User: The target is a CdiI immunity protein domain-containing protein: MIKLMPDYQCFPLWEYDEFGLVANLNPEDLPISKVLIDKLILWSDMYDETLCLDDPINSAFKSIQDERKFKLLGSELFDLLREELTGQYDVIYQS

The starting nanobody is: EVQLVESGGGVVQPGGSLRLSCAASGFTLRFYAIYWYRQAAGIERELIASIFSRRLIRYVDSVKGRFTISRDNSENTMYLQMNSLRAEDTGLYYCAAGDITRRDPEPDYWGQGTLVTVSS

Predicted structure:
Amino acid sequence: MIKLMPDYQCFPLWEYDEFGLVANLNPEDLPISKVLIDKLILWSDMYDETLCLDDPINSAFKSIQDERKFKLLGSELFDLLREELTGQYDVIYQS
Amino acid sequence: EVQLVESGGGVVQPGGSLRLSCAASGFTLRFYAIYWYRQAAGIERELIASIFSRRLIRYVDSVKGRFTISRDNSENTMYLQMNSLRAEDTGLYYCAAGDITRRDPEPDYWGQGTLVTVSS
């Protein structure tokens, strides 16, 4: 099972098995298209832009419009991941 | 009202360097794809560099290793550092911007251009 979930300074893909978290997955190691790999990297970089290193609890998007763009891309990525990984991985999304 | 204003063009000798700037107003560089194009006399405008995010930066082969695109979100400004300039780099240089959520690769906004002349 693969979870699509953004987190700071890591890949937004997490492998789980029956015992819990297995790995933070590099998108380039998955059998997915280059376009999808690039979109996952873009999405991760968008999330990293919110990180305030000196005050991480106050990390946030600069505007509601930016947050909406992020969520729209996240939903698209979830659909693309499910489609391209059909028959190989179950995919879940945690925004 | 989105505006892109280029600066930093000029005359330089072969092997020299220039740094082009593109100041953005009316939008935040965050979550915009930024492009540099150039147009030599008698040639169509060509894309030479783009930056979508920190890890998604592209160059055409003719400028790889010589040119570096970057942006400073705190100053809302994009840069093109050009090193080891050659006569064939002479042309009008444009910055451009496009919303990264669009599937269309065409930029939405364009600057007016800044002239770079490489001659001895």

How does it sit?

Model: All structures and binding effects here are model predictions, so experiments might show otherwise. Numbering is sequential along each chain, without an antibody scheme.

The binder's CDR2 lies along an acidic helix, with Arg54, Arg55 and Arg58 forming salt bridges among target Asp38, Asp45 and Asp48. In CDR1, Arg30 pairs with target Glu49, and Phe31 rests against target Met46, Phe61 and Asp66. CDR3 reaches target Leu42, Met46 and Lys69.

User: Tell me if mutating binder Ser53 to Asn compromises binding.

Model: Yes, predicted binding is compromised. Serine hydrogen-bonds to target Asp45, while the variant cannot be placed reliably. The start remains the working design.

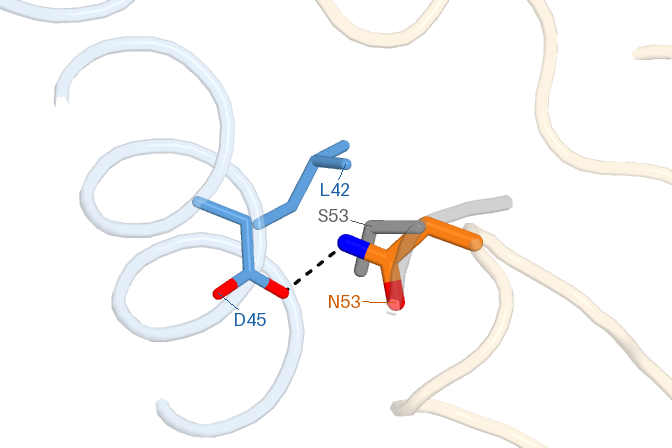
Ser53 to Asn near target Leu42 and Asp45, with the old side chain gray, the new orange and target residues blue. These views use one predicted model apiece and draw its polar contacts as dashes; the text counts only contacts that most of the models share.

User: Is complex formation favored or disfavored by Arg30 to Met with Leu56 to Asn?

Model: Disfavored in the model, so both are dropped. Arg30's salt bridge to target Glu49 is removed, as is the leucine covering target Ile41 and Leu42. What replaces them is uncertain.

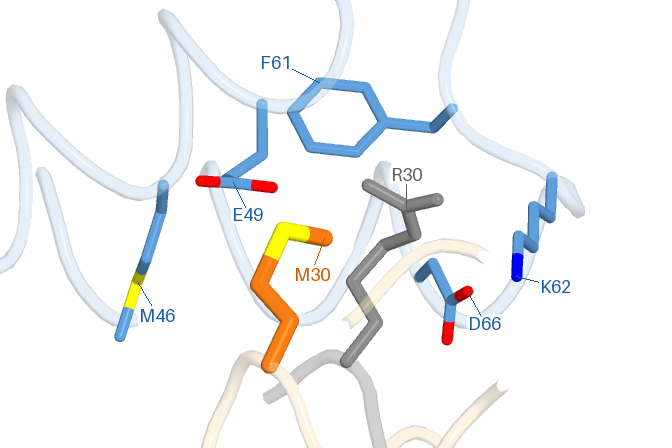
Arg30 to Met near target Met46, Glu49 and Phe61.

User: What is the net effect of Phe31 to Val, Asp99 to Tyr, Ile100 to Tyr and Thr101 to Glu?

Model: A predicted loss. The new pose is unreliable, but giving up Asp99's salt bridge to target Lys69, or disturbing Phe31 and Ile100 around target Met46, could contribute.

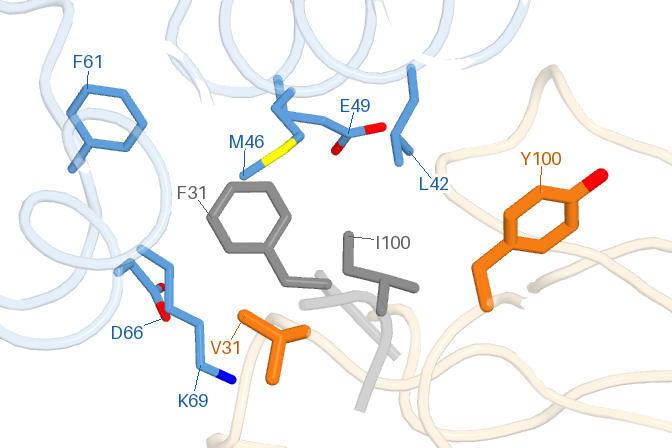
Phe31 to Val and Ile100 to Tyr, overlaid on the earlier pose near target Leu42 and Met46.

User: Do Arg30 to Met, Ser53 to Asn and Leu56 to Asn together give a stronger or weaker binder?

Model: A stronger one by prediction, and it becomes the working design. The binder shifts: Asn53 hydrogen-bonds to target Asp38's side chain and backbone, whereas serine held target Asp45. Asn56 also bonds to that Asp38, and Met30 trades a salt bridge for contact with target Met46 and Phe61. These mutations lose when split across the first two steps, suggesting that they support the new pose jointly.

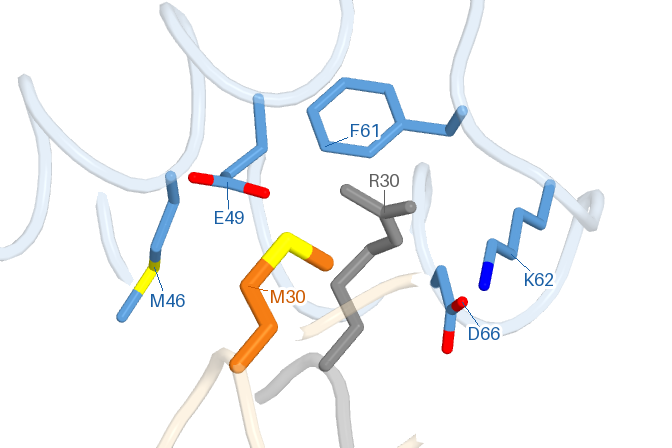
Arg30 to Met beside target Met46, Glu49 and Phe61.

User: Should Phe52 to Ile with Ile100 to Trp keep, gain or lose binding?

Model: A gain is expected, and both carry forward. Ile52 stays against target Asp38 but leaves Leu42. Trp100 keeps a backbone hydrogen bond to target Lys39 and leans on it instead of Leu42 and Leu73. Binder Asn73 gains a hydrogen bond to target Glu49. Neither mutation can be credited alone.

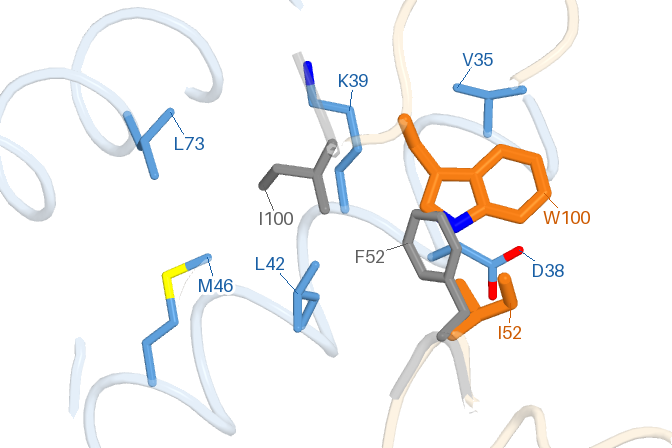
Ile100 to Trp and Phe52 to Ile near target Asp38, Lys39 and Leu42.

User: Do Thr28 to Ser, Arg58 to Asn, Trp100 to Met and Asp108 to Glu compromise binding?

Model: No, they strengthen predicted binding and join the working design. Met100 spreads across target Asp38, Lys39 and Leu42, perhaps because a flexible chain follows the helix better than a rigid ring. Binder Arg102 gains a backbone hydrogen bond to target Lys39. Position 28 loses its hydrogen bond to target Asp66, while 58 and 108 make no lasting contact.

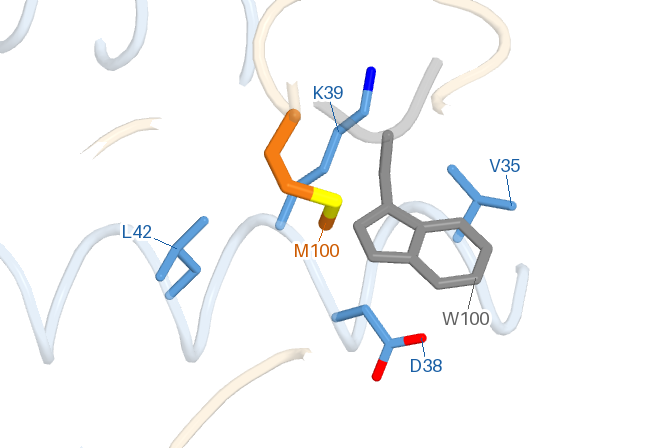
Trp100 to Met near target Asp38, Lys39 and Leu42.

User: Is the complex favored or disfavored by Phe31 to Gln with Ile52 to Phe?

Model: Strongly disfavored, the model predicts. Phe31's ring lies against target Met46, Asp66 and Lys69, whereas polar glutamine only grazes the surface. Phe52 also meets target Asp38 more loosely than isoleucine does.

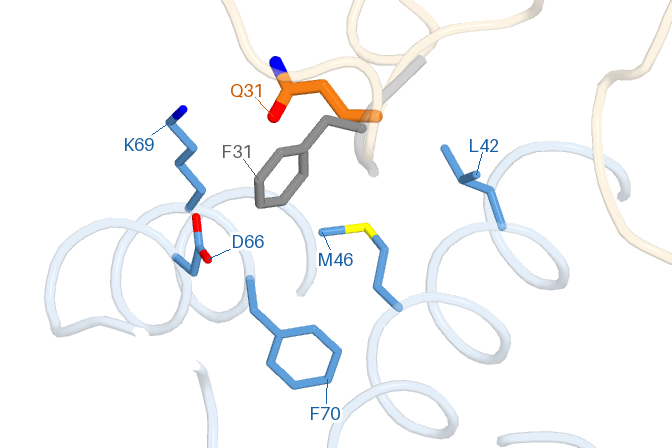
Phe31 to Gln near target Met46, Asp66 and Lys69.

User: What is the net effect of Phe31 to Gln with Asn53 to Trp?

Model: A large predicted loss, with no dependable pose. The ring at 31 goes again, and bulky tryptophan probably cannot reproduce Asn53's hydrogen bonds to target Asp38.

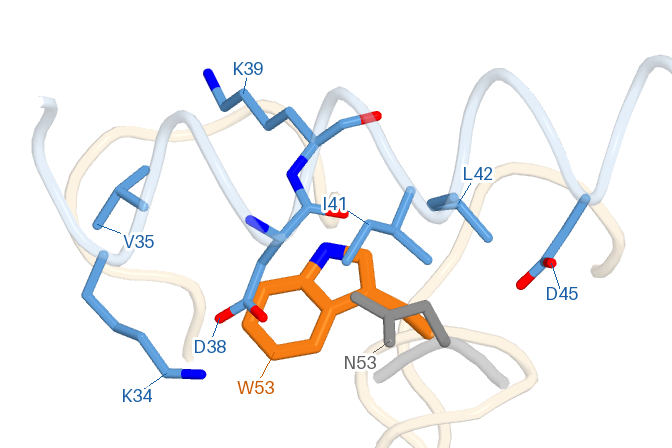
Asn53 to Trp, overlaid on the earlier pose near target Asp38, Ile41 and Leu42.

User: Is Ile52 to Trp alone stronger or weaker than the working design?

Model: Much weaker in the model. Both side chains touch target Asp38, but binder Met100 and Pro105 lose contact with target Lys39. The larger ring may displace CDR3.

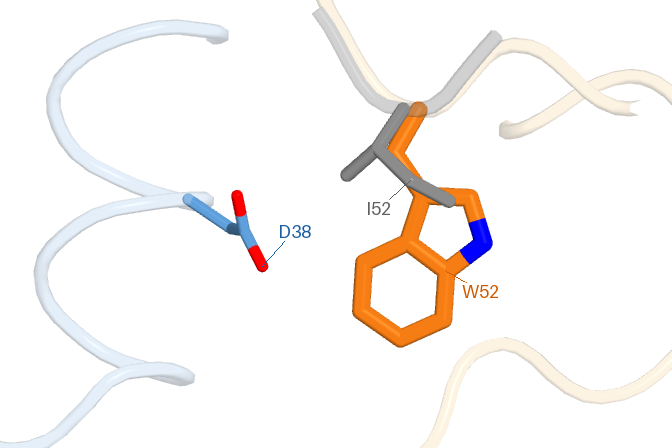
Ile52 to Trp beside target Asp38.

User: Should Leu29 to Ile, Ile34 to Val and Asn58 to Asp keep, gain or lose binding?

Model: A loss is expected. None of these positions touches the target consistently, before or after, so contacts do not explain this step.

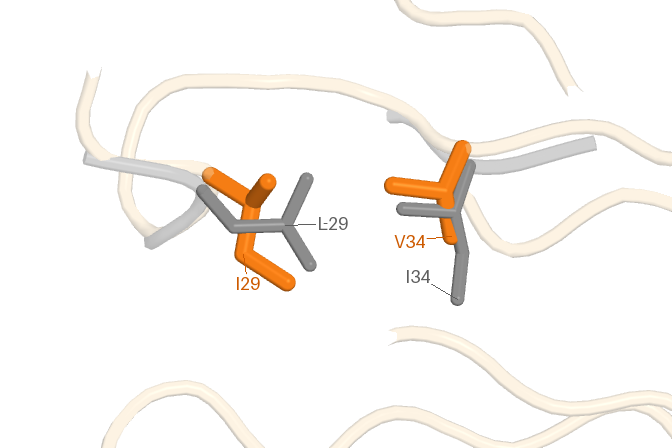
Leu29 to Ile and Ile34 to Val, with no target residue near enough to draw.

User: Tell me if Asn53 to Glu, Arg54 to His, Arg55 to Val and Asn56 to His compromise binding.

Model: Yes, predicted binding suffers severely. Arg54 and Arg55 give up salt bridges to target Asp45 and Glu28, and both asparagines bonded to target Asp38 go. The variant's placement is uncertain, but Glu53 would plausibly be repelled by this acidic patch.

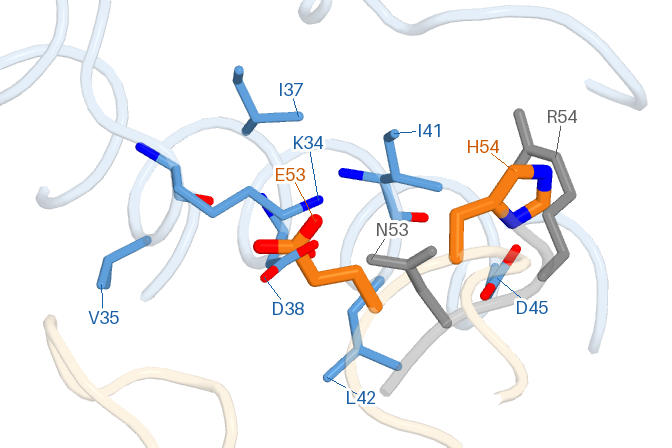
Arg54 to His and Asn53 to Glu, overlaid on the earlier pose near target Asp38 and Asp45.

User: Do Ser28 to His, Phe31 to Trp, Arg54 to Phe and Arg55 to Tyr favor the complex?

Model: They are predicted to disfavor it strongly. No reliable pose emerges. Aromatic rings cannot replace the arginines' salt bridges, and tryptophan may be too large for Phe31's place against target Met46.

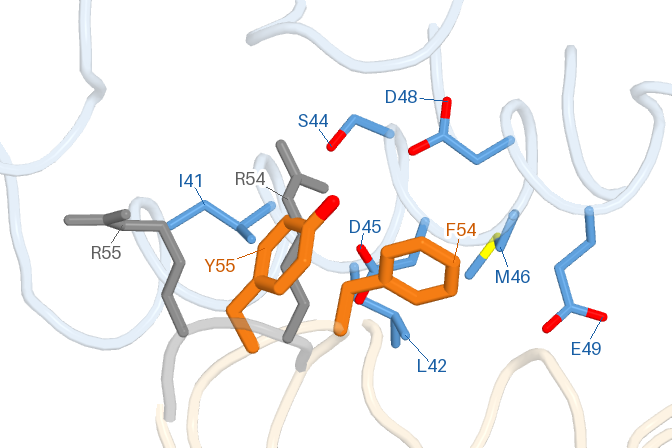
Arg54 to Phe and Arg55 to Tyr, overlaid on the earlier pose near target Ile41 and Asp45.

User: What is the net effect of Asn53 to Gln?

Model: A large computed loss. The hydrogen bonds to target Asp38 vanish, the binder shifts, and glutamine merely brushes target Leu42 and Asp45. One extra methylene apparently puts the same amide out of register.

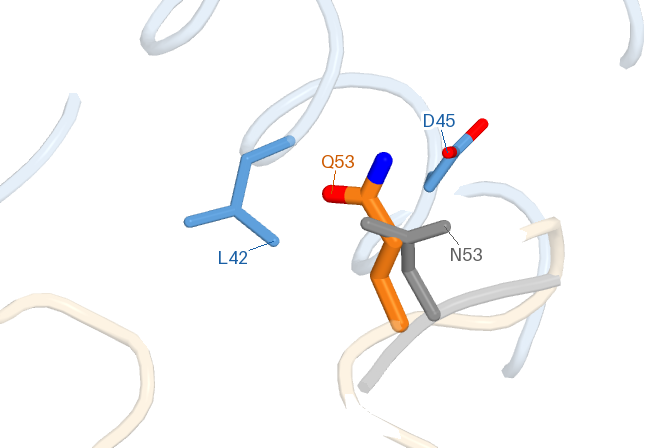
Asn53 to Gln near target Leu42 and Asp45, with the old binder overlaid on the new pose.

User: Do Ser28 to Thr, Phe31 to Leu, Ile52 to Asn and Arg103 to Thr make it stronger or weaker?

Model: Far weaker by prediction, with no trustworthy pose. Ser28 and Arg103 hardly reach the target, so the likelier cost is replacing Phe31 against target Met46 or Ile52 against target Asp38.

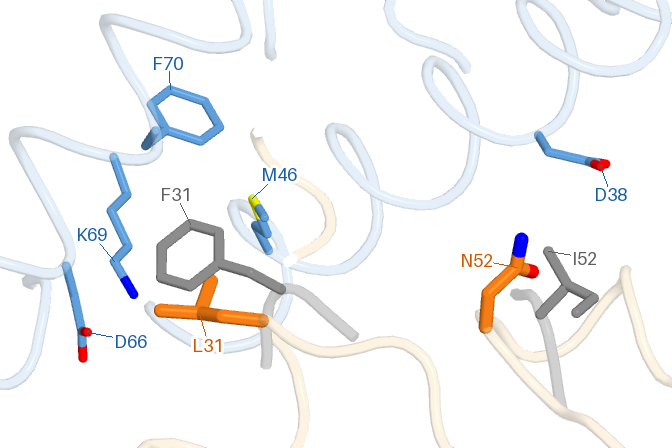
Phe31 to Leu and Ile52 to Asn near target Asp38, Met46 and Lys69.

User: Should Phe31 to Lys, Ile52 to Leu, Arg55 to Gly and Asn56 to Asp keep, gain or lose binding?

Model: A large loss is expected. Glycine removes the salt bridge to target Glu28. The new contacts are unclear, but the earlier pose would bring like charges together: Lys31 near target Lys69, and Asp56 near target Asp38.

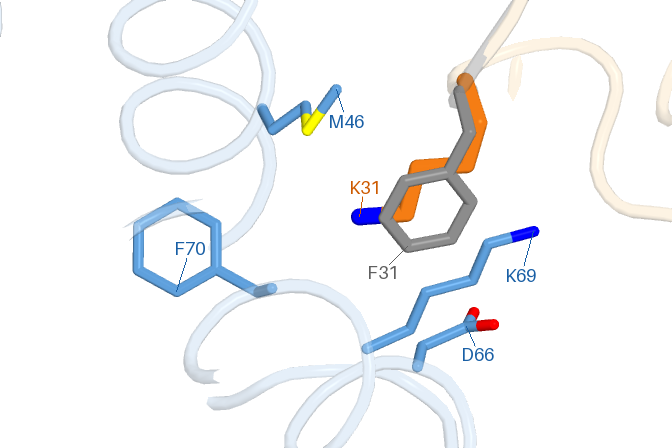
Phe31 to Lys, overlaid on the earlier pose near target Met46, Asp66 and Lys69.

User: Does Gly98 to Ala compromise binding?

Model: No, it strengthens predicted binding and enters the working design. Neither residue contacts the target steadily, and binder Pro105 leaves target Val35, so contacts do not explain the gain. Alanine might stiffen CDR3.

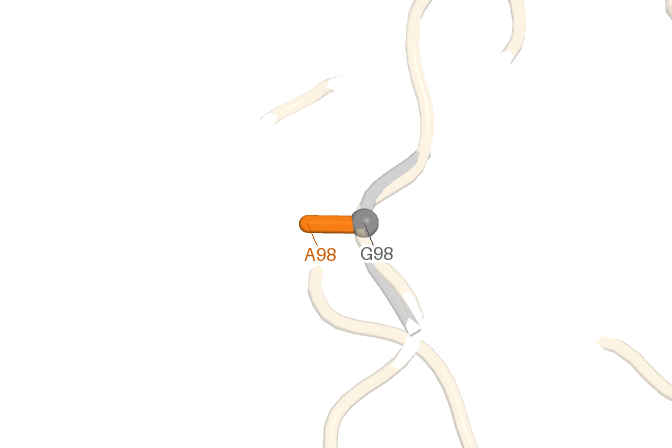
Gly98 to Ala, with no target residue near enough to draw.

User: Is the complex favored or disfavored by Met30 to Arg, Asn53 to Ser, Arg55 to Ser and Asn56 to Asp?

Model: Heavily disfavored in the model. Arg30 regains its salt bridge to target Glu49, but forfeits methionine's nonpolar contacts and approaches positive target Lys62. Asp56 sets negative charge beside target Asp38, and Ser53 misses that residue's backbone. Ser55 offers target Glu28 a hydrogen bond in place of a salt bridge.

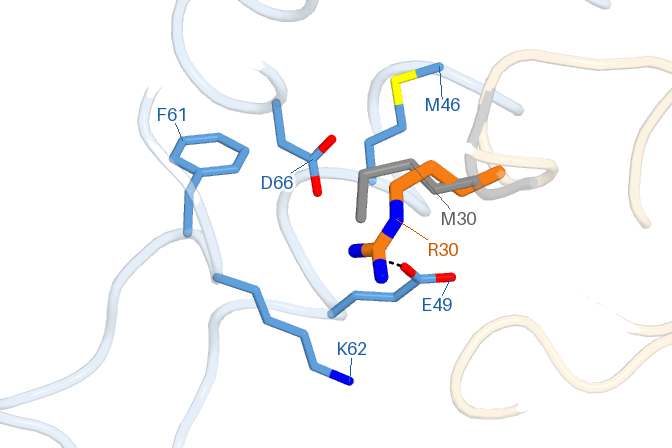
Met30 to Arg near target Glu49, Phe61 and Lys62.

User: What is the net effect of Asn53 to Ser alone?

Model: A large predicted loss. Serine bonds to target Asp45 instead of Asp38, as at the start, and binder Arg54 loses contact with target Ile41 and Ser44. This suggests that Asn53 holds CDR2 in register.

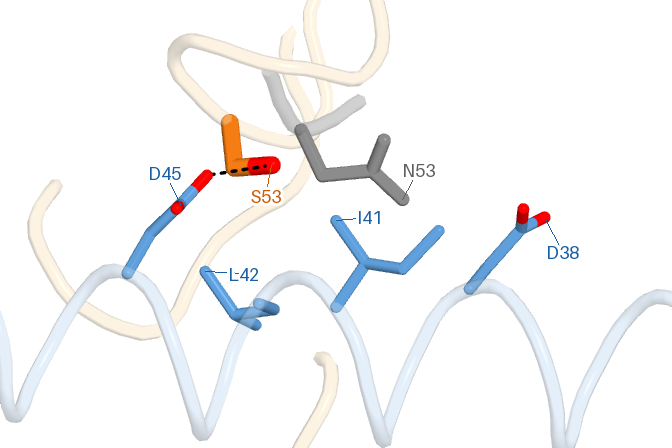
Asn53 to Ser near target Asp38, Ile41, Leu42 and Asp45.

User: Which design is best overall?

Model: The working design after Gly98 to Ala, predicted to bind far better than the start. It carries Ser28, Met30, Ile52, Asn53, Asn56, Asn58, Ala98, Met100 and Glu108: EVQLVESGGGVVQPGGSLRLSCAASGFSLMFYAIYWYRQAAGIERELIASIINRRNINYVDSVKGRFTISRDNSENTMYLQMNSLRAEDTGLYYCAAADMTRRDPEPEYWGQGTLVTVSS

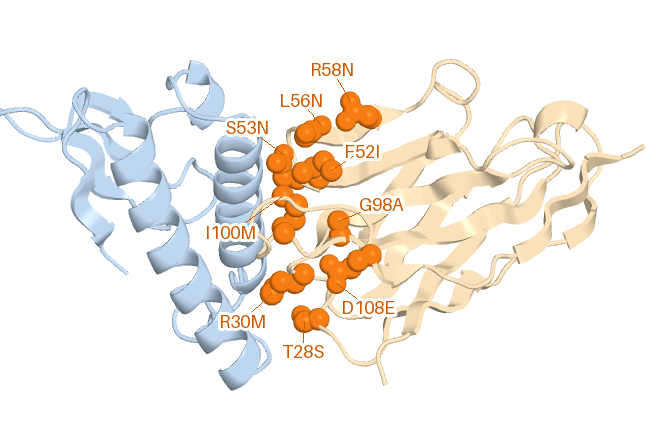
The final complex, with the target pale blue, the binder pale orange and side chains changed from the start as orange spheres.

User: What does this target want from a binder?

Model: The predictions favor hydrogen-bond donors and positive charge in CDR2: Asn53 and Asn56 for target Asp38, and Arg54 and Arg55 for target Asp45 and Glu28. Asn53 has the clearest support, though its benefit appears only alongside Met30 and Asn56.

Around that center they favor nonpolar side chains: Met30 and Phe31 over target Met46, Ile52 against target Asp38, and Met100 along target Lys39 and Leu42, with alanine at 98. They disfavor tryptophan at 52 and serine or glutamine at 53 in this pose. Less certainly, since the mutations come in groups, they argue against replacing Phe31, removing Arg54 or Arg55, or putting acids beside target Asp38.